Fitting a minibinder to General stress protein 18

The surface this binder covers on General stress protein 18, a bacterial protein, is a patchwork of helices and loops, with aromatic rings lying among charged side chains. The binder is 75 residues long and meets this patch mainly through its third and fourth helices. All the structures and binding effects described here are computed predictions, and none has been measured.

Target sequence: MNTIGILLEDYFDEREVIYPYYRVQEAGFSPLVIGPRPGSFHGKTPFTFEAKVAAEAVRAGDLAGLIVPGGFAPDRMRRHKAMTRLIAEIDARKKPLGAICHAGWALISAGVVKGRRLTGFSSIREDLENAGAIYLDERVVVEGHLVTAQHADDLPAFMQAFLARFD

Starting binder: NRFADESPAELKRLFARETVEGKFAVVEGFAAQDQLPNALAYAMLLQSELPNGSPDNFRADRLMRRVYARIDAQQ

Backbone model:
């Protein structure tokens, strides 16, 4: 199994989609960009990126792991049951789950943060703690299969930690 | 907002020449004129130029959250 899912919604952080998209390929995986529907989505800028499939059509069993990018996209992802269900199912299978920046919002709505050691962008710390997470003010946090990071500047270390879950 | 009438390329060039405080004023100007997509995009551009963890970086994030909340409320 060599497919890594990357979630996509409008107002994504461009760096947090594009960097993982190519980095997983460098590591020998095939990226699958998963939206609420197939089609074009825009970032926080007019830049657009394509989702190949709807989350409704993707089974967690068909993915090796899942990456949840930030921006404001996680606020929109959390409104789609198929997207939050996919996150929850990846987590329940203990497959590598990466979340960066504001992605913690989607993790909260997927019900996977309570009692977990994790991080995220500083502005959502209170959201994570109120949802029962153990927030660590560290650039990248690894707890089992869950890898979280704070900011786009942390993408190299984030992806190194995420891909190390496959070793 | 004097930046509102420029082509996208010229707008980006003019924005790049502003001081940090001037850039905040440009973003606030877009927001005041209900040009929320521009306000968000330029707030993000401004934040990308500021050191992570700096007071101005945090200020830019708060501005983006306010702009985004207005975008979301209009939908």
């Amino acid at each position: 199994m060599n497919t890594i899912g990357i979630l996509l919604e409008d107002y994504f952080d461009e760096r947090e989609v594009i960097y993982p998209y190519y980095r997983v390929q460098e590591a020998g995986f095939s990226p699958l960009v998963i939206g609420p529907r197939p089609g074009s989505f825009h970032g926080k800028t007019p830049f657009t990126f394509e989702a190949k499939v709807a989350a409704e059509a993707v089974r967690a069993g068909d993915l090796a792991g899942l990456i949840v990018p930030g921006g404001f996209a996680p606020d929109r992802m959390r409104r789609h049951k198929a997207m939050t269900r996919l996150i929850a199912e990846i987590d329940a299978r203990k497959k590598p789950l990466g979340a960066i920046c504001h992605a913690g919002w989607a993790l909260i709505s997927a019900g996977v943060v309570k009692g977990r050691r994790l991080t995220g962008f500083s502005s959502i710390r209170e959201d994570l703690e109120n949802a029962g997470a153990i927030y660590l003010d560290e650039r990248v946090v690894v707890e089992g299969h869950l890898v979280t990071a704070q900011h786009a500047d942390d993408l190299p270390a984030f992806m190194q930690a995420f891909l190390a879950r496959f070793d | 907002n004097r930046f509102a009438d420029e082509s996208p390329a010229e707008l980006k060039r003019l924005f790049a020449r502003e001081t940090v405080e001037g850039k905040f004023a440009v973003v606030e100007g877009f927001a005041a004129q209900d040009q929320l997509p521009n306000a968000l995009a330029y707030a993000m551009l401004l934040q990308s130029e500021l050191p992570n963890g700096s007071p101005d970086n945090f200020r830019a994030d708060r501005l983006m959250r306010r702009v985004y909340a207005r975008i979301d409320a209009q939908q």

Each step makes a substitution in the template, meaning the best design so far, and is judged against it.

Step 1 is M44F, in the binder's third helix, where the methionine rests against the target's K44. Predicted affinity rises, and M44F enters the template. The phenylalanine keeps that contact and also reaches the target's D13, R15 and T45. Charged residues have nonpolar carbons along their side chains, and a broad, flat ring probably covers these better than a slender methionine does.

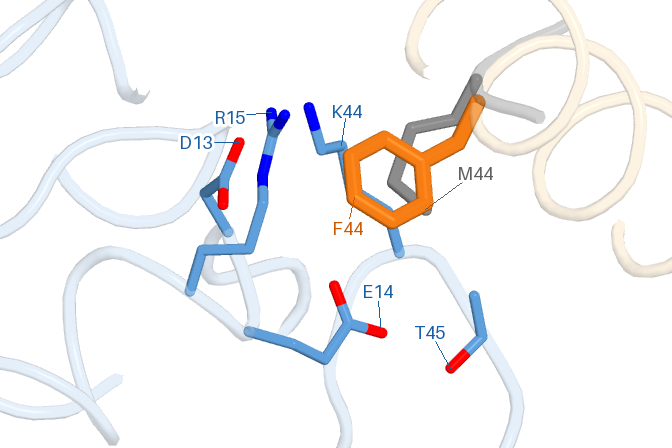
M44F, with the old side chain in gray, the new one in orange, and target residues D13, E14, R15, K44 and T45 in blue. Here and below, any dashes link polar atoms that lie close in one sampled model; a bond that most other predictions lack is treated as absent in the text.

Step 2 tries Y68H in the fourth helix. The template's tyrosine lies against the target's Y11, F72 and D75 and hydrogen bonds to D75 and R76. Predicted binding is sharply reduced, so the tyrosine stays. The model cannot place this variant reliably, leaving no new contacts to inspect. Histidine may be too short to span both the aromatic and the polar partners.

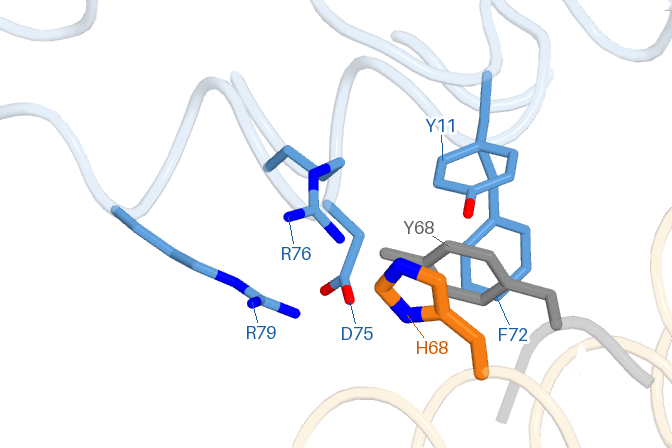
Y68H among target residues Y11, F72, D75, R76 and R79.

Step 3, M64S, changes a fourth-helix methionine that touches the target's F72. The substitution is predicted to be neutral and is not kept. Serine still touches F72, while contacts elsewhere are both gained and lost. The bulk of the methionine seems to contribute little here.

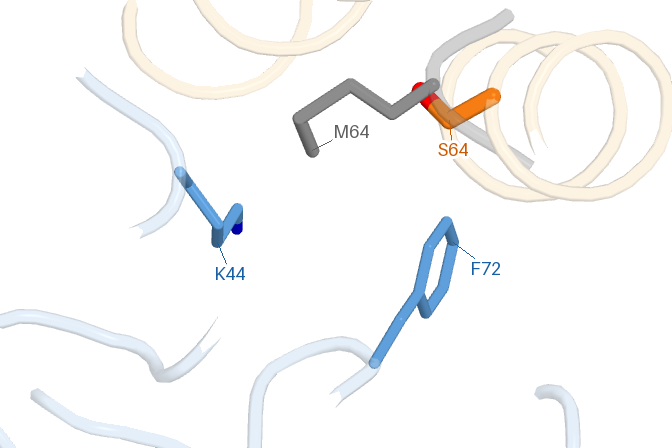
M64S beside the target's K44 and F72.

Step 4 makes M64E, replacing the same methionine next to the target's F72. By the model, this design is more likely to bind, and the template becomes M44F+M64E. Glutamate stays against F72 and forms a salt bridge with the target's K44, while the binder's Q47 gains a hydrogen bond to the target's H151. The likely advantage is a side chain whose stem lies along the ring while its polar tip meets the lysine.

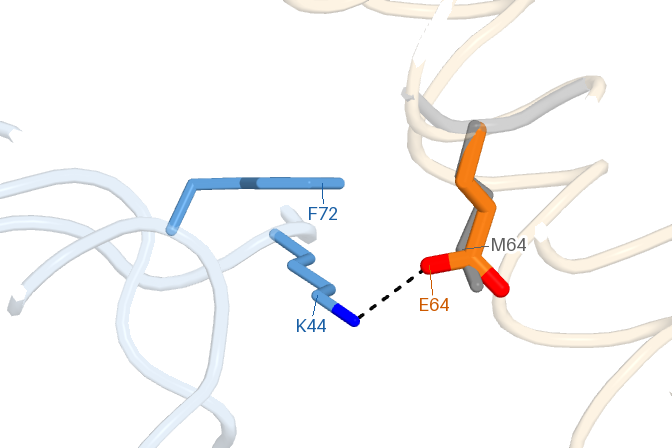
M64E with target residues K44 and F72.

In step 5, D61F replaces a fourth-helix aspartate that sits against the target's F121. Predicted binding is unchanged, and the template keeps D61. The new ring touches the target's H102 as well as F121, but the binder's R65 loses its hydrogen bond to the backbone of the target's S123. The gain and the loss may cancel.

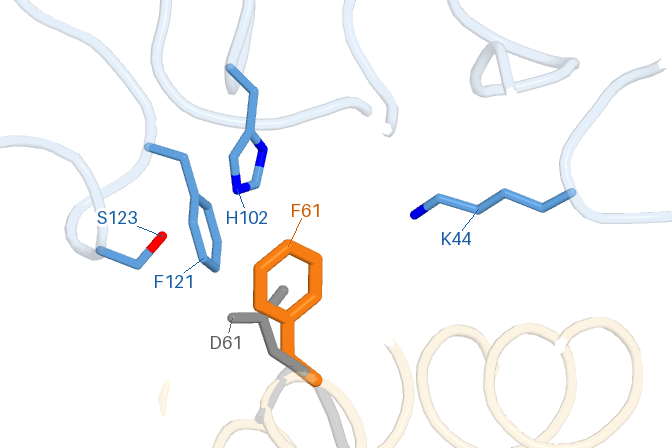
D61F near target residues K44, H102, F121 and S123.

Step 6, Y68I, returns to the tyrosine that links the target's Y11 and F72 with D75 and R76. Predicted affinity falls, and the substitution is dropped. Isoleucine still meets both target rings, but its side chain cannot hydrogen bond to D75 or R76, and the binder shifts on the surface. Hydrophobic contact alone appears to do only part of the tyrosine's job.

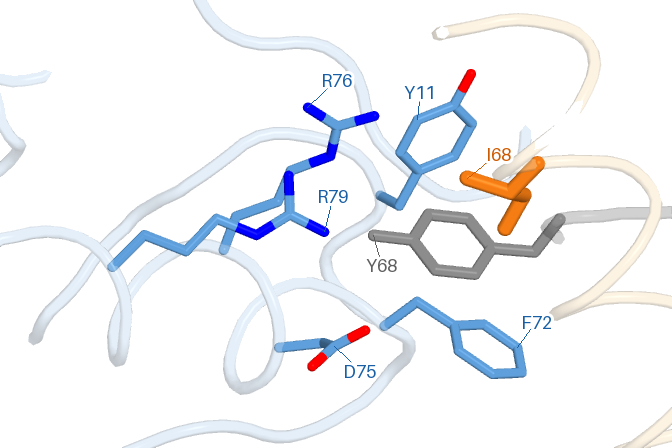
Y68I and the target's Y11, F72, D75, R76 and R79.

Step 7 is D72Y, near the end of the fourth helix. This aspartate forms salt bridges with the target's R76 and R79, though it also lies near the target's negatively charged D75. The variant scores far below the template and is set aside. Tyrosine leans on R79 and hydrogen bonds to it, but the salt bridges are gone. Attraction to the arginines probably outweighs any repulsion from D75.

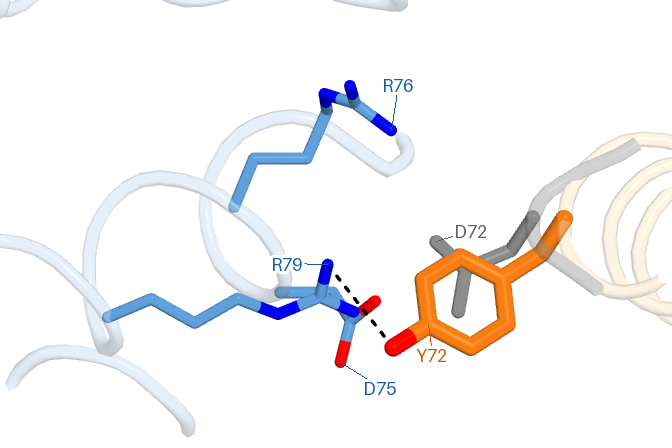
D72Y alongside target residues D75, R76 and R79.

Step 8, F44M, puts methionine back where the binder's phenylalanine covers the target's D13, R15, K44 and T45. It is predicted to be strongly deleterious, so F44 remains. Methionine reaches only K44 and T45, and the hydrogen bond from the binder's Q47 to the target's H151 disappears. This agrees with step 1 and suggests that the ring's wider coverage still matters with E64 in the binder.

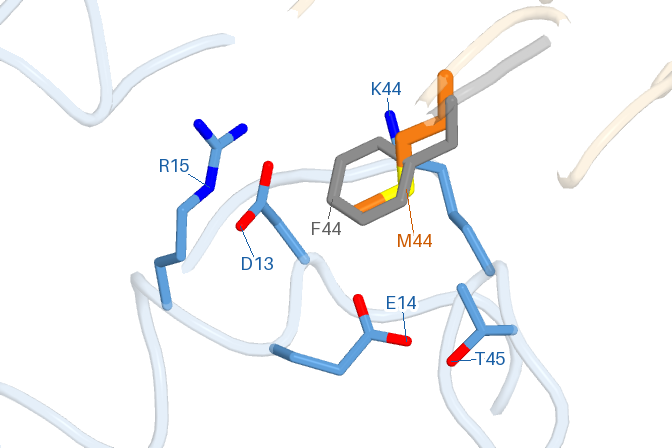
F44M with target residues D13, E14, R15, K44 and T45.

Step 9 tries E64N, at the glutamate that pairs with the target's K44 and touches F72. Predicted binding is reduced, and glutamate is retained. Asparagine keeps the F72 contact and hydrogen bonds to K44, while the binder's Q47 again loses its bond. The new side chain is both shorter and uncharged, and this step alone cannot say which difference matters.

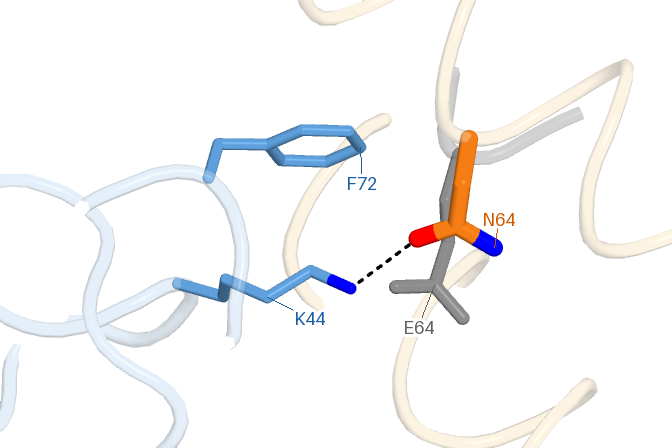
E64N next to the target's K44 and F72.

Step 10, Y42H, alters a third-helix tyrosine that has no consistent contact with the target. The design scores about level with the template, which stays as it is. Histidine finds no lasting partner either, as expected for a position outside the interface. The bond from the binder's Q47 is lost here too, so it probably counts for little by itself.

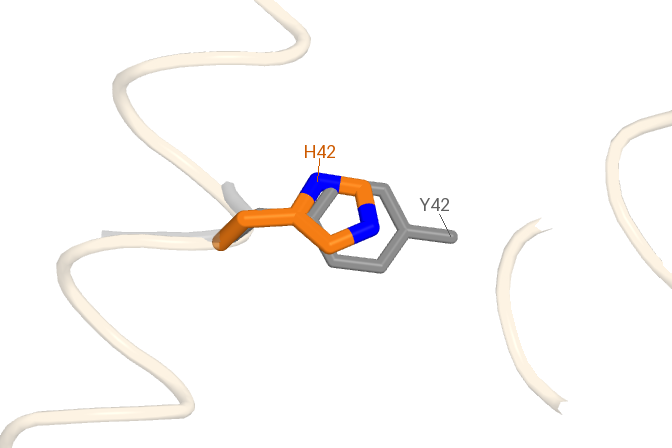
Y42H, with no target residue close enough to be drawn.

Step 11 makes R65Q in the fourth helix. The arginine lies against the target's F72 and W105 and hydrogen bonds to both the side chain and the backbone of S123. Predicted affinity holds roughly steady, and the substitution is not carried forward. Of those partners, glutamine keeps only F72. The contacts do not explain why the loss costs so little, a reminder that a well-connected residue can still be replaceable.

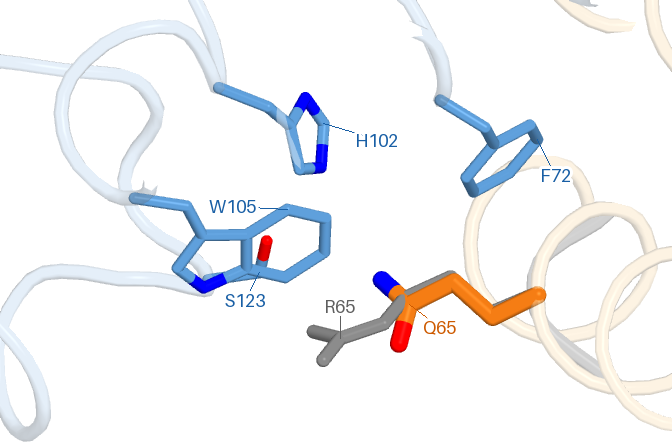
R65Q among target residues F72, H102, W105 and S123.

Step 12, E64Q, revisits the glutamate between the target's K44 and F72. The change is predicted to be neutral, and E64 stays. Glutamine touches F72 and hydrogen bonds to K44, with the binder's Q47 once more losing its bond. Glutamine has glutamate's length without its charge, so the setback with asparagine more likely came from its shorter reach. A full salt bridge seems optional here.

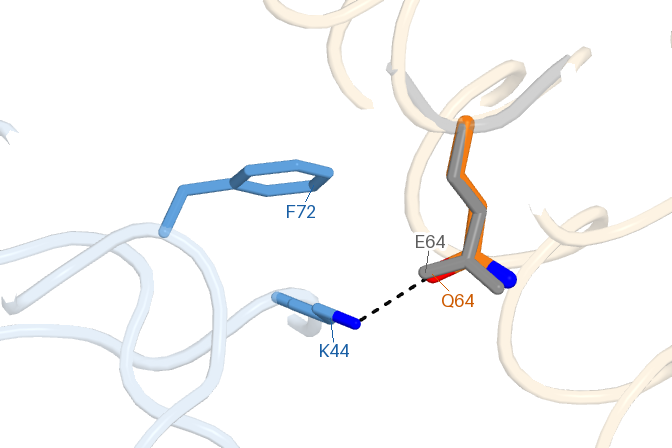
E64Q beside target residues K44 and F72.

Step 13 is N57F, early in the fourth helix, where the asparagine makes no persistent contact with the target. Predicted binding is improved, and the template becomes M44F+N57F+M64E. The phenylalanine settles against the target's F121 and H151. Nearby, the binder's N52 trades its contact with H151 for a hydrogen bond to the target's D153, and the binder's Q47 lets go of H151. The gain plausibly comes from extending the interface with a ring that suits these aromatic neighbours.

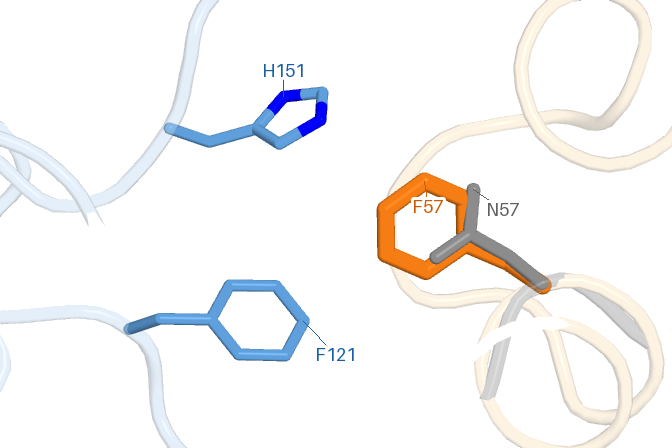
N57F with the target's F121 and H151.

Step 14 tries F44W, at the ring lying over the target's D13, R15, K44 and T45. Predicted affinity falls steeply, and the template keeps phenylalanine. Tryptophan holds on to R15, K44 and T45 but loses D13, and the binder's N52 no longer bonds to the target's D153. The larger ring system may be unable to sit in the same way. Together with the methionine results, this points to a site that is particular about size and shape.

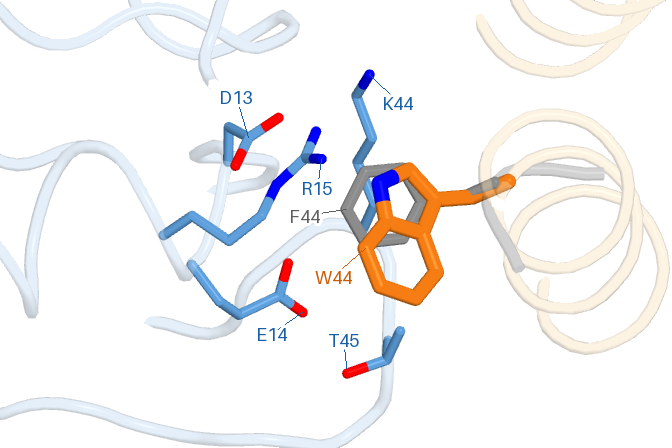
F44W near target residues D13, E14, R15, K44 and T45.

Step 15, E64Y, replaces the glutamate that rests on the target's F72 and forms a salt bridge with K44. The model makes this design far less likely to bind, and it is not adopted. Tyrosine touches both residues, but its hydrogen bond goes to the backbone of K44. In the third helix, the binder's L40, A41 and F44 lose contact with the target's K44, T45 and D13, respectively. The bulky ring probably disturbs that helix's fit, and new contacts with the target's F121 and H151 do not appear to compensate.

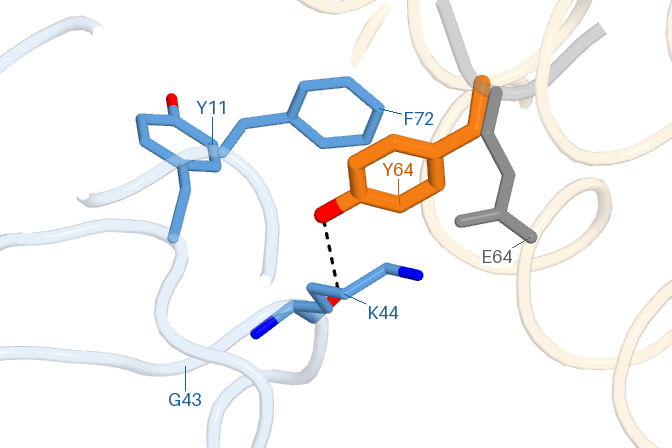
E64Y with target residues Y11, G43, K44 and F72.

The best design overall is M44F+N57F+M64E. It scores far above the starting binder in predicted binding, and its interface is modelled with confidence.

Final binder: NRFADESPAELKRLFARETVEGKFAVVEGFAAQDQLPNALAYAFLLQSELPNGSPDFFRADRLERRVYARIDAQQ

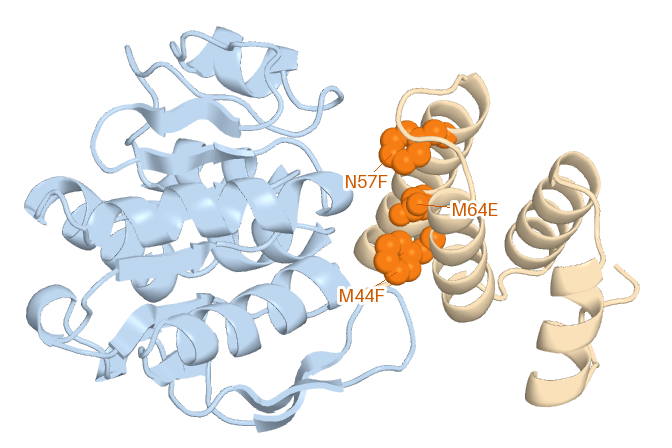
The whole final complex, with the target in pale blue, the binder in pale orange, and the side chains changed by M44F+N57F+M64E as orange spheres.

For this target, the predictions favor well-fitted rings combined with polar groups that reach its charged residues. Binder position 44 does best with phenylalanine over the target's D13, R15, K44 and T45, and a phenylalanine at binder position 57 extends the interface to the target's F121 and H151. The binder's Y68 supplies both a ring for the target's Y11 and F72 and a hydroxyl suited to D75 and R76. Binder position 72 favors a negative charge facing the target's R76 and R79, while binder position 64 favors glutamate or glutamine, long enough to lie along the target's F72 and offer a polar tip to K44.

The binder's positions 42, 61 and 65 look more forgiving, at least toward the one substitution tried at each. The predictions argue against methionine or tryptophan at binder position 44, asparagine or tyrosine at 64, histidine or isoleucine at 68, and trading the aspartate at 72 for tyrosine. In these models, adding a ring helps where it extends the packing, and is best avoided where it removes a charge pairing or unsettles the contacts of the third helix.